Designing a minibinder against histidine ammonia-lyase

The target is histidine ammonia-lyase.

Target sequence: MDNDVVTLDGEHLTFEQVLAVARGRPGRPRVVLSDAAGAAVDRAAAAVERLLAGGTIAYGITTGFGAFKDRVIPPDQVEQLQRNIVMSHAVGTGEPLDTPTTRAIMLIRANTLARGHSGVRRETLQLLLDMLNAGVHPVIPAKGSLGASGDLAPLAHMALPLIGAGEAELDGERMAAAEALGRAGLRPTTLAAKEGLGRRKGTAGGGCF

Starting binder sequence: QSEEEKKEAKREFKEFSDELKRRWKSASKKRKRLILDSYLIVADAFFEYMGYSDEQSEKVLEEFLKAYKKSQ

Backbone model:
Amino acid sequence: MDNDVVTLDGEHLTFEQVLAVARGRPGRPRVVLSDAAGAAVDRAAAAVERLLAGGTIAYGITTGFGAFKDRVIPPDQVEQLQRNIVMSHAVGTGEPLDTPTTRAIMLIRANTLARGHSGVRRETLQLLLDMLNAGVHPVIPAKGSLGASGDLAPLAHMALPLIGAGEAELDGERMAAAEALGRAGLRPTTLAAKEGLGRRKGTAGGGCF
Amino acid sequence: QSEEEKKEAKREFKEFSDELKRRWKSASKKRKRLILDSYLIVADAFFEYMGYSDEQSEKVLEEFLKAYKKSQ
Repeated sequence: MDNDVVTLDGEHLTFEQVLAVARGRPGRPRVVLSDAAGAAVDRAAAAVERLLAGGTIAYGITTGFGAFKDRVIPPDQVEQLQRNIVMSHAVGTGEPLDTPTTRAIMLIRANTLARGHSGVRRETLQLLLDMLNAGVHPVIPAKGSLGASGDLAPLAHMALPLIGAGEAELDGERMAAAEALGRAGLRPTTLAAKEGLGRRKGTAGGGCF
Repeated sequence: QSEEEKKEAKREFKEFSDELKRRWKSASKKRKRLILDSYLIVADAFFEYMGYSDEQSEKVLEEFLKAYKKSQ
């Protein structure tokens, strides 16, 4: 049995798979979306695009409701594992989460997004997987000044590199996320070079966005 | 989730949403769409954390999408 690949379907992620990815080398195992998950993600993204185009159709709630109700099964014990991992590391320091914990968070969140009910585009979810497979790891503070919830601050820090913001680690070196992506041959899928990574014209706030 | 934890989650989510809105002021249309994806990722987790109904979640989404459309 070749265990080189973990395929995400939004529902069937085992504890052993999480450990293998979290503790493994980038790309071993490689994480991919199932065809069905990809299609579900595309359907939800298309529903968002329809809302943006039409916006106020009489069935706005119902139509959006249908697009986001394709969820088959509520979150399972794997999501509870993610919460437990974050809470165990978040207690007491404020230092960034270690690599295995960061990888577990990325994997578990990607699996949840693979259910196809958030509306995120497939290309954005794929970038998250490409980061995981290439070893581009968001720097996630274990405890921030705003992190009393425990769950949202880590996800916000995970999401920022997808738009070329925040920090990431690559090969043990902490750097701007845009630089880490570039070194790994990745880029935010909609980031224009003129508006993104190479624009450091003396404005600190003008970084990746 | 205690009432205090929910209040903090709401504050954190609002701050995140406001930060995204600040970032899109100078962003191209393509970058704004990517920023929306970042919102959707975190919003999904926030709705689950809060235990929001689909109706509550859709209301929050509609408010953000209105701001997004105005920024076009």

Nothing here is measured; all structures and outcomes are computed predictions.

Mutant 1. Each replacement is made in the best binder so far, called the parent sequence. Binder Lys69, in helix 3, rests against target Leu52. Would Lys69Arg be predicted to bind less well than the parent sequence?

Result: No, about as well, and the parent sequence stays. Arg69 only grazes target Leu51, Leu52 and Gly55, while binder Leu65 gains contact with target Leu51. Either long, positive side chain seems acceptable.

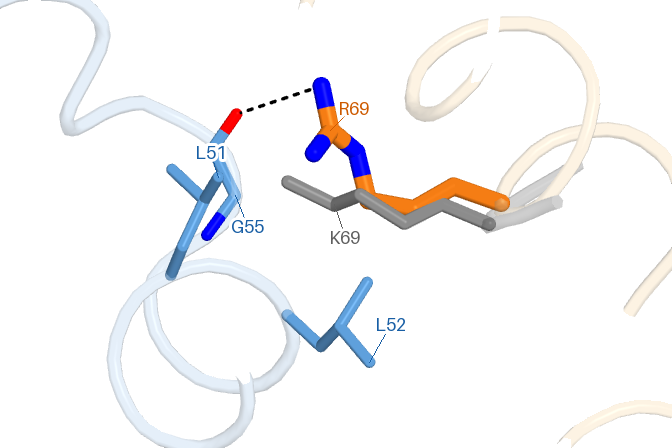
Lys69Arg near target Leu51, Leu52 and Gly55, with the old side chain gray, the new one orange and target residues blue. The close-ups each come from a single predicted structure, whose polar contacts are dashed; the discussion ignores those that don't recur across predictions.

Mutant 2. Binder Glu58, in helix 3, lies against target Ile61. In the model, does Glu58Arg tighten or loosen the complex?

Result: Neither, so it is not kept. Arg58 meets target Thr62 instead, and binder Tyr49 loses contact with target Ser149. Tolerance of a reversed charge suggests that charge matters little here.

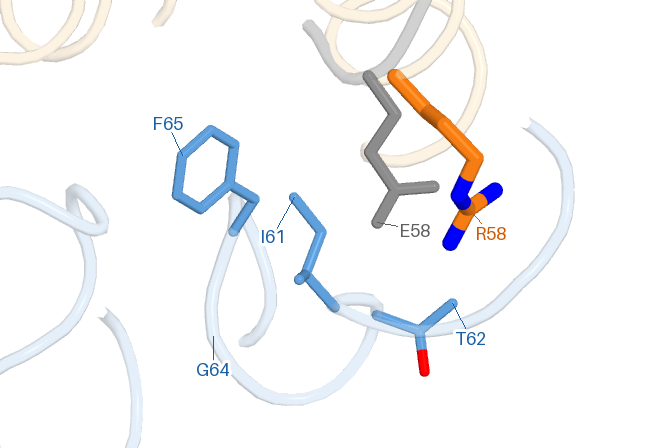
Glu58Arg with target Ile61, Thr62, Gly64 and Phe65.

Mutant 3. Binder Leu61, in helix 3, has no consistent target contact. I'm tempted to drop Leu61Arg from the panel. Would that mean missing a better predicted binder?

Result: No, drop it; predicted binding declines sharply. The model cannot place this binder reliably, so contacts offer no explanation. A charge here may disturb the binder's own hydrophobic packing.

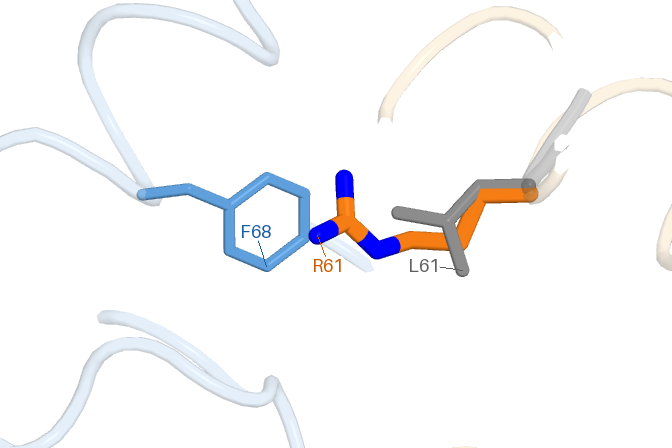
Leu61Arg laid onto the parent sequence's pose, with target Phe68.

Mutant 4. Binder Leu40, in helix 2, covers target Gly119. Is predicted binding impaired by Leu40Ala?

Result: Yes, it is impaired, and leucine stays. Ala40 touches target Phe65, and binder Glu8 picks up target Ser149. A methyl group probably cannot fill the space that leucine occupies over the glycine.

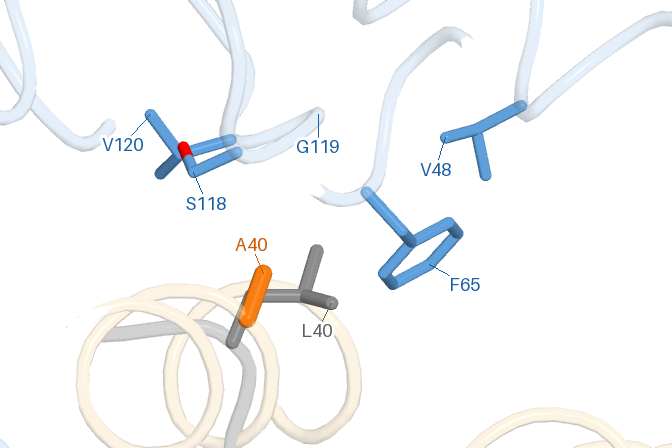
Leu40Ala with target Val48, Phe65, Ser118, Gly119 and Val120.

Mutant 5. Binder Ile41, in helix 2, nestles against target Leu113 and Val120. Could you help me check whether Ile41Lys is a better predicted binder than the parent sequence?

Result: It is a far poorer one and is discarded. No dependable bound arrangement emerges. The likely cause is the cost of burying a charge among hydrophobic side chains.

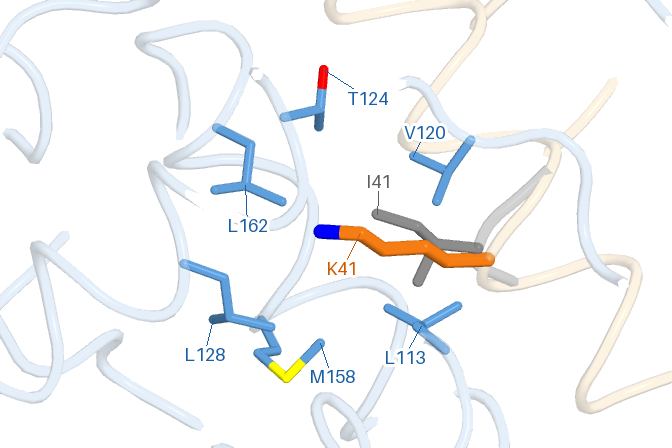
Ile41Lys laid onto the parent sequence's pose, with target residues including Leu113, Val120, Met158 and Leu162.

Mutant 6. Binder Leu36, in helix 2, only brushes target Val48 and Leu52. Would Leu36Ser be expected to bind less well than the parent sequence?

Result: Yes, far less well, so leucine remains. Ser36 just reaches target Leu52, the binder shifts position, and its Glu8 leaves target Ala148. Despite its light contact, leucine may help seat the helix in a way that small, polar serine cannot.

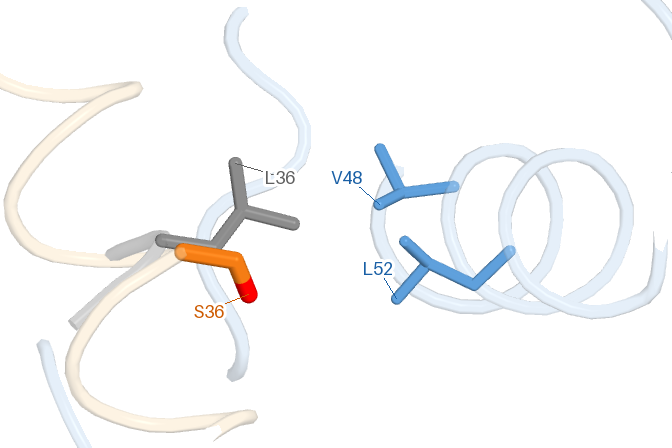
Leu36Ser with target Val48 and Leu52.

Mutant 7. Binder Ala45, in helix 2, lightly touches target Arg109, Leu152 and Leu155. Does Ala45Leu tighten or loosen the modelled complex?

Result: It loosens the complex and is rejected. Leu45 presses on target Asp151 and Leu155, while target Ala148 gains contact with binder Tyr49 and loses it with binder Glu8. The larger side chain probably crowds a close fit.

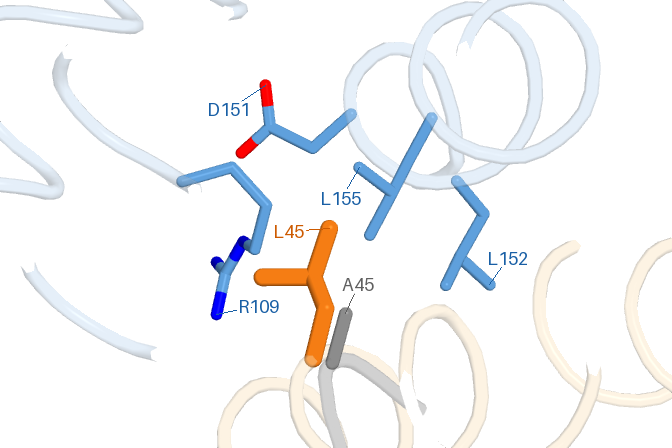
Ala45Leu with target Arg109, Asp151, Leu152 and Leu155.

Mutant 8. Binder Asp37, in helix 2, sits against target Val120, Arg121 and Thr124, hydrogen bonding to Thr124 and the Arg121 backbone. Would dropping Asp37Glu mean missing a better predicted binder?

Result: No, drop it; predicted binding declines. Glu37 keeps the same interactions, and binder Leu40 adds contact with target Val120, so the contacts do not explain the loss. Perhaps the longer side chain fits only with strain.

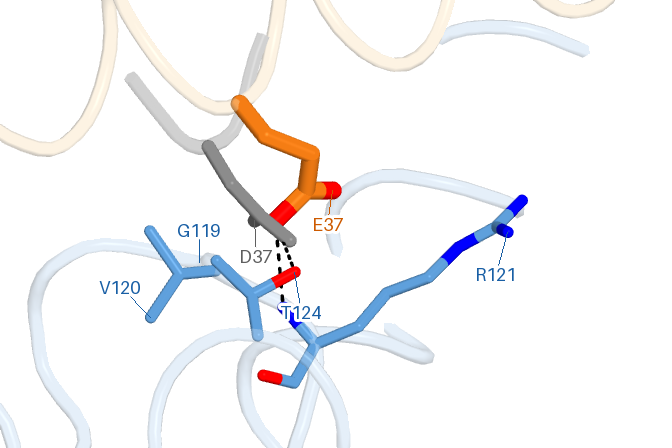
Asp37Glu with target Gly119, Val120, Arg121 and Thr124.

Mutant 9. Binder Phe46, in helix 2, leans on target Leu152. Does Phe46Tyr impair computed binding?

Result: No, it is preserved, and the parent sequence stands. Tyr46 also leans on target Leu152, suggesting that the ring supplies the contact and the hydroxyl adds little.

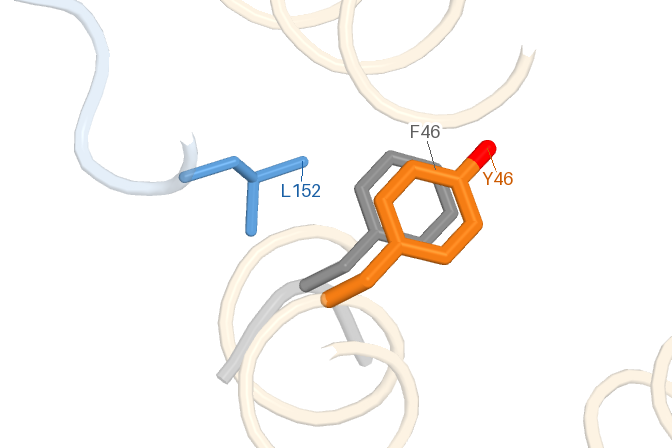
Phe46Tyr with target Leu152.

Mutant 10. Binder Glu12, in helix 1, hydrogen bonds to target Ser149. Is the Glu12Gln version predicted to be a better binder than the parent sequence?

Result: Yes, it is the better one and becomes the parent sequence. Gln12 hydrogen bonds to the backbone of target Ala153 instead. A neutral amide can both donate and accept hydrogen bonds and is easier to bury than a carboxylate, which may explain the gain.

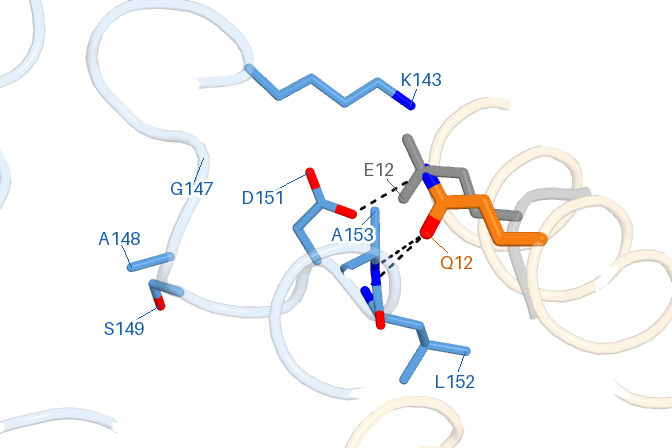
Glu12Gln with target residues including Ser149, Asp151, Leu152 and Ala153.

Mutant 11. With Gln12 in the binder, its Lys69 touches target Leu52 and hydrogen bonds to the backbone of target Leu51. Would Lys69Arg now be predicted to bind less well?

Result: No, again about as well, and lysine stays. Arg69 keeps the hydrogen bond but not the packing against target Leu52, and binder Leu34 loses contact with target Pro188. The two basic residues still appear interchangeable.

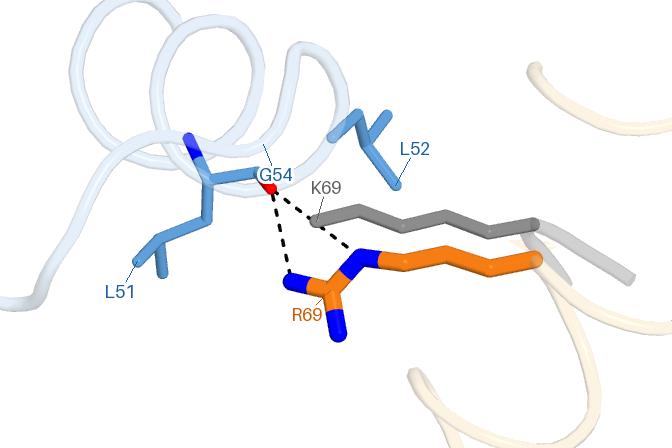
Lys69Arg with target Leu51, Leu52 and Gly54.

Mutant 12. Binder Ala45 still skims target Arg109, Leu152 and Leu155. In this parent sequence, does Ala45Leu tighten or loosen the modelled complex?

Result: It loosens the complex greatly and is rejected. Leu45 contacts target Leu155, and binder Glu58 gains contact with target Ile61. A loss in both backgrounds supports the idea that leucine is too bulky here.

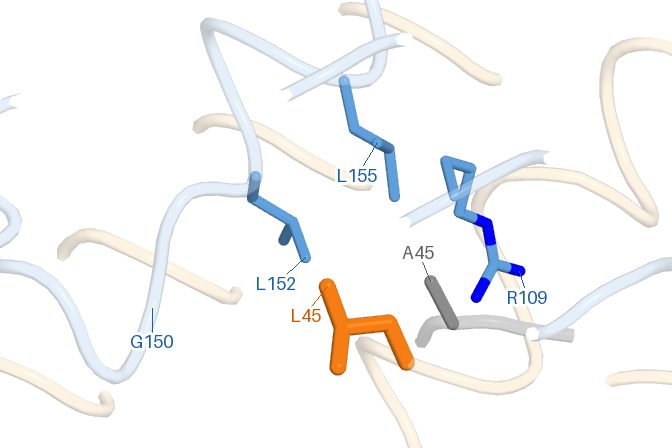
Ala45Leu with target Arg109, Gly150, Leu152 and Leu155.

Mutant 13. Binder Ser38, in helix 2, hydrogen bonds to the backbone of target Ala159. If I left Ser38Val off the panel, would I miss a better predicted binder?

Result: Yes, keep it; it is predicted to bind better and joins Glu12Gln in the parent sequence. Val38 fits against target Ala159, Leu162 and Ile163, and binder Arg31 gains packing with that isoleucine. Covering this hydrophobic patch apparently outweighs the lost hydrogen bond.

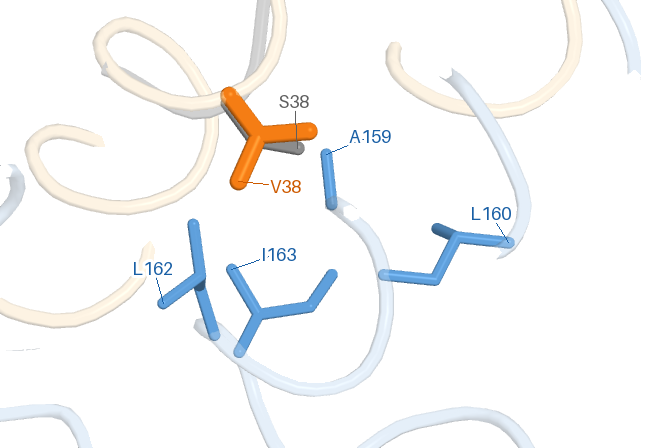
Ser38Val with target Ala159, Leu160, Leu162 and Ile163.

Mutant 14. Binder Glu58 now rests on target Ile57 and Thr62. Is predicted binding impaired by Glu58Leu?

Result: No, it is preserved, and the parent sequence is unchanged. Leu58 makes only glancing contact with target Ile61. Acidic, basic and hydrophobic residues fare alike, so this position probably contributes little.

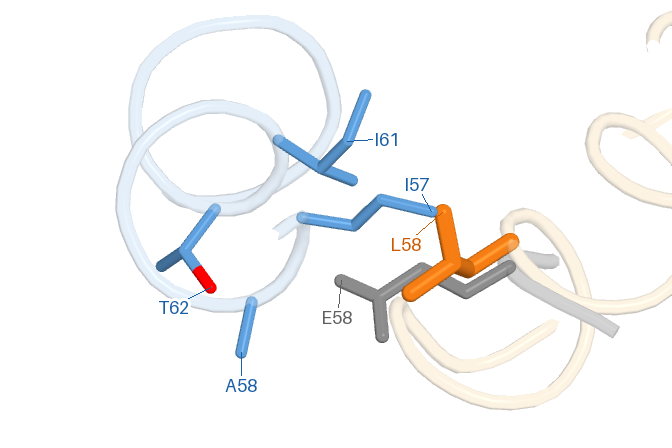
Glu58Leu with target Ile57, Ala58, Ile61 and Thr62.

Mutant 15. Binder Tyr49, in helix 2, lies over target Gly150. Please check this one for me: is Tyr49Phe a better predicted binder than the parent sequence?

Result: No, they are on par, so tyrosine stays. Phe49 covers target Ser149 and Gly150. Binder Ile41 gains contact with target Arg109, while binder Leu61 parts from target Ile61. The hydroxyl seems dispensable.

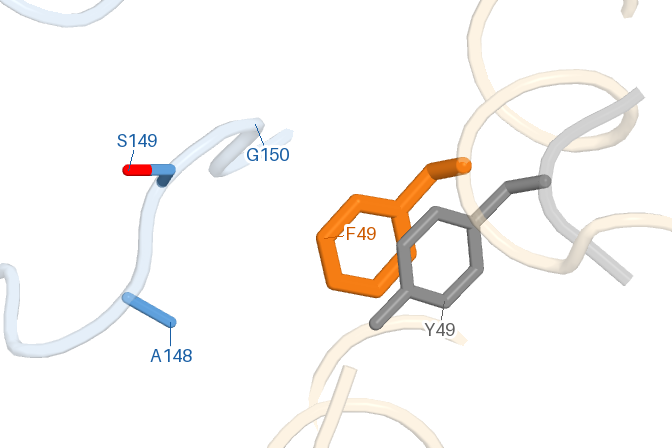
Tyr49Phe with target Ala148, Ser149 and Gly150.

Mutant 16. Binder Arg33, in helix 2, forms a salt bridge with target Glu49 and lies against target Arg121, close to its like charge. Would Arg33Trp be expected to bind less well than the parent sequence?

Result: Yes, far less well, and arginine is retained. Trp33 touches target Glu49, Leu52 and Arg121 but cannot form the salt bridge. Binder Lys30, Ile41 and Ala45 gain contact with target Thr190, Arg109 and Leu155, respectively, while binder Phe16, Leu34 and Ile35 lose target Leu160, Pro188 and Ile163. The missing charge pair and rearranged packing probably outweigh any relief from repulsion.

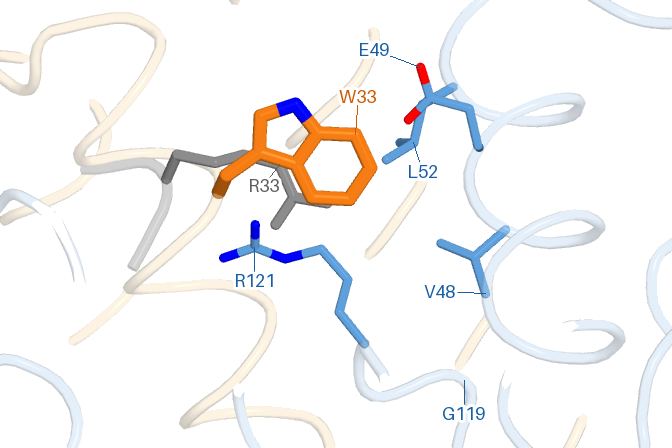
Arg33Trp with target Val48, Glu49, Leu52, Gly119 and Arg121.

Mutant 17. Binder Trp24, in helix 1, makes no lasting contact with the target. In the model, does Trp24Leu tighten or loosen the complex?

Result: Neither, and it is not carried forward. Leu24 also lacks a steady target partner, which probably explains the tolerance, although binder Leu61 loses contact with target Ile61.

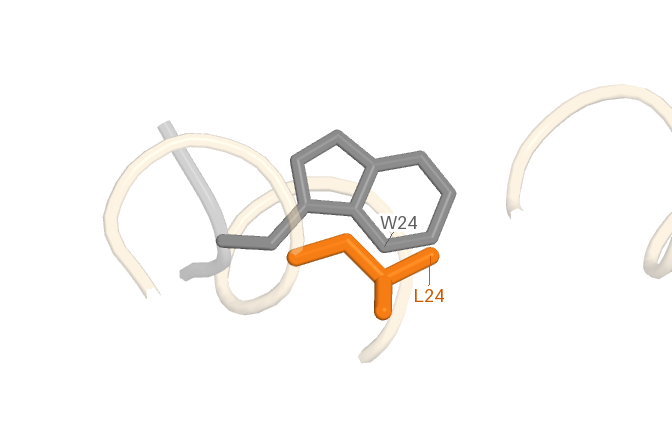
Trp24Leu, with no target residue near enough to be drawn.

Mutant 18. Binder Phe13, in helix 1, sits against target Leu152. I'm tempted to drop Phe13Glu. Would I miss a better predicted binder?

Result: No, drop it; predicted binding declines. Glu13 scarcely reaches target Leu152. A carboxylate is presumably a poor substitute for an aromatic ring beside this hydrophobic side chain.

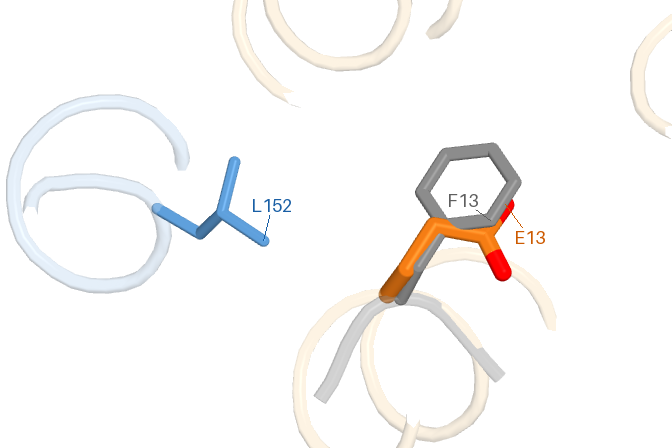
Phe13Glu with target Leu152.

The best design overall is Glu12Gln+Ser38Val. It is predicted to bind far better than the starting binder, and its interface is modelled with confidence.

Final binder sequence: QSEEEKKEAKRQFKEFSDELKRRWKSASKKRKRLILDVYLIVADAFFEYMGYSDEQSEKVLEEFLKAYKKSQ

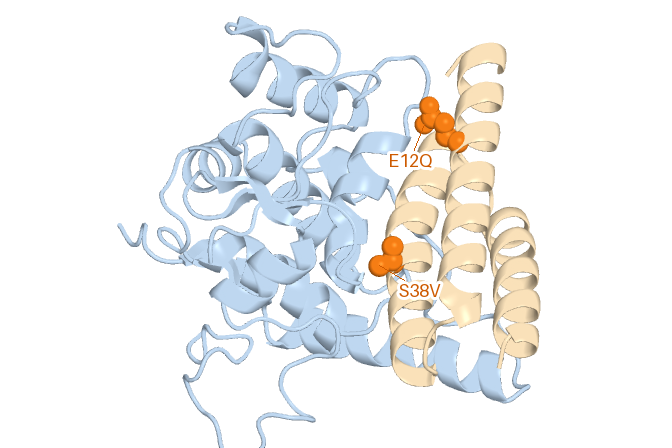
The final complex, with the target pale blue, the binder pale orange and the changed side chains, Gln12 and Val38, as orange spheres.

For this target, the predictions favor a binder whose helix 2 presents closely fitted hydrophobic side chains: Val38 against target Ala159, Leu162 and Ile163, Ile41 against target Leu113 and Val120, and Leu40 over target Gly119. Beside these, they favor binder Arg33 paired with target Glu49, the short acid Asp37 bonded to target Arg121 and Thr124, and a small residue at binder position 45. Binder Asp44 and Glu48 form salt bridges with target Arg109 in the final model, though no mutant tests them.

In helix 1, the predictions favor the ring of binder Phe13 against target Leu152 and neutral glutamine at position 12, which in the final model hydrogen bonds to target Asp151 and the Leu152 backbone. Binder positions 24, 58 and 69 tolerate the replacements tried, and positions 46 and 49 accept either phenylalanine or tyrosine.

The predictions argue against putting a charge in place of binder Phe13, Ile41 or Leu61, shrinking Leu36 or Leu40, enlarging Asp37 or Ala45, or trading Arg33 for a bulky aromatic residue. They favor keeping binder Leu36 and Leu61 even though both have little contact with the target at the start, so sparse contact alone does not make a position safe to change.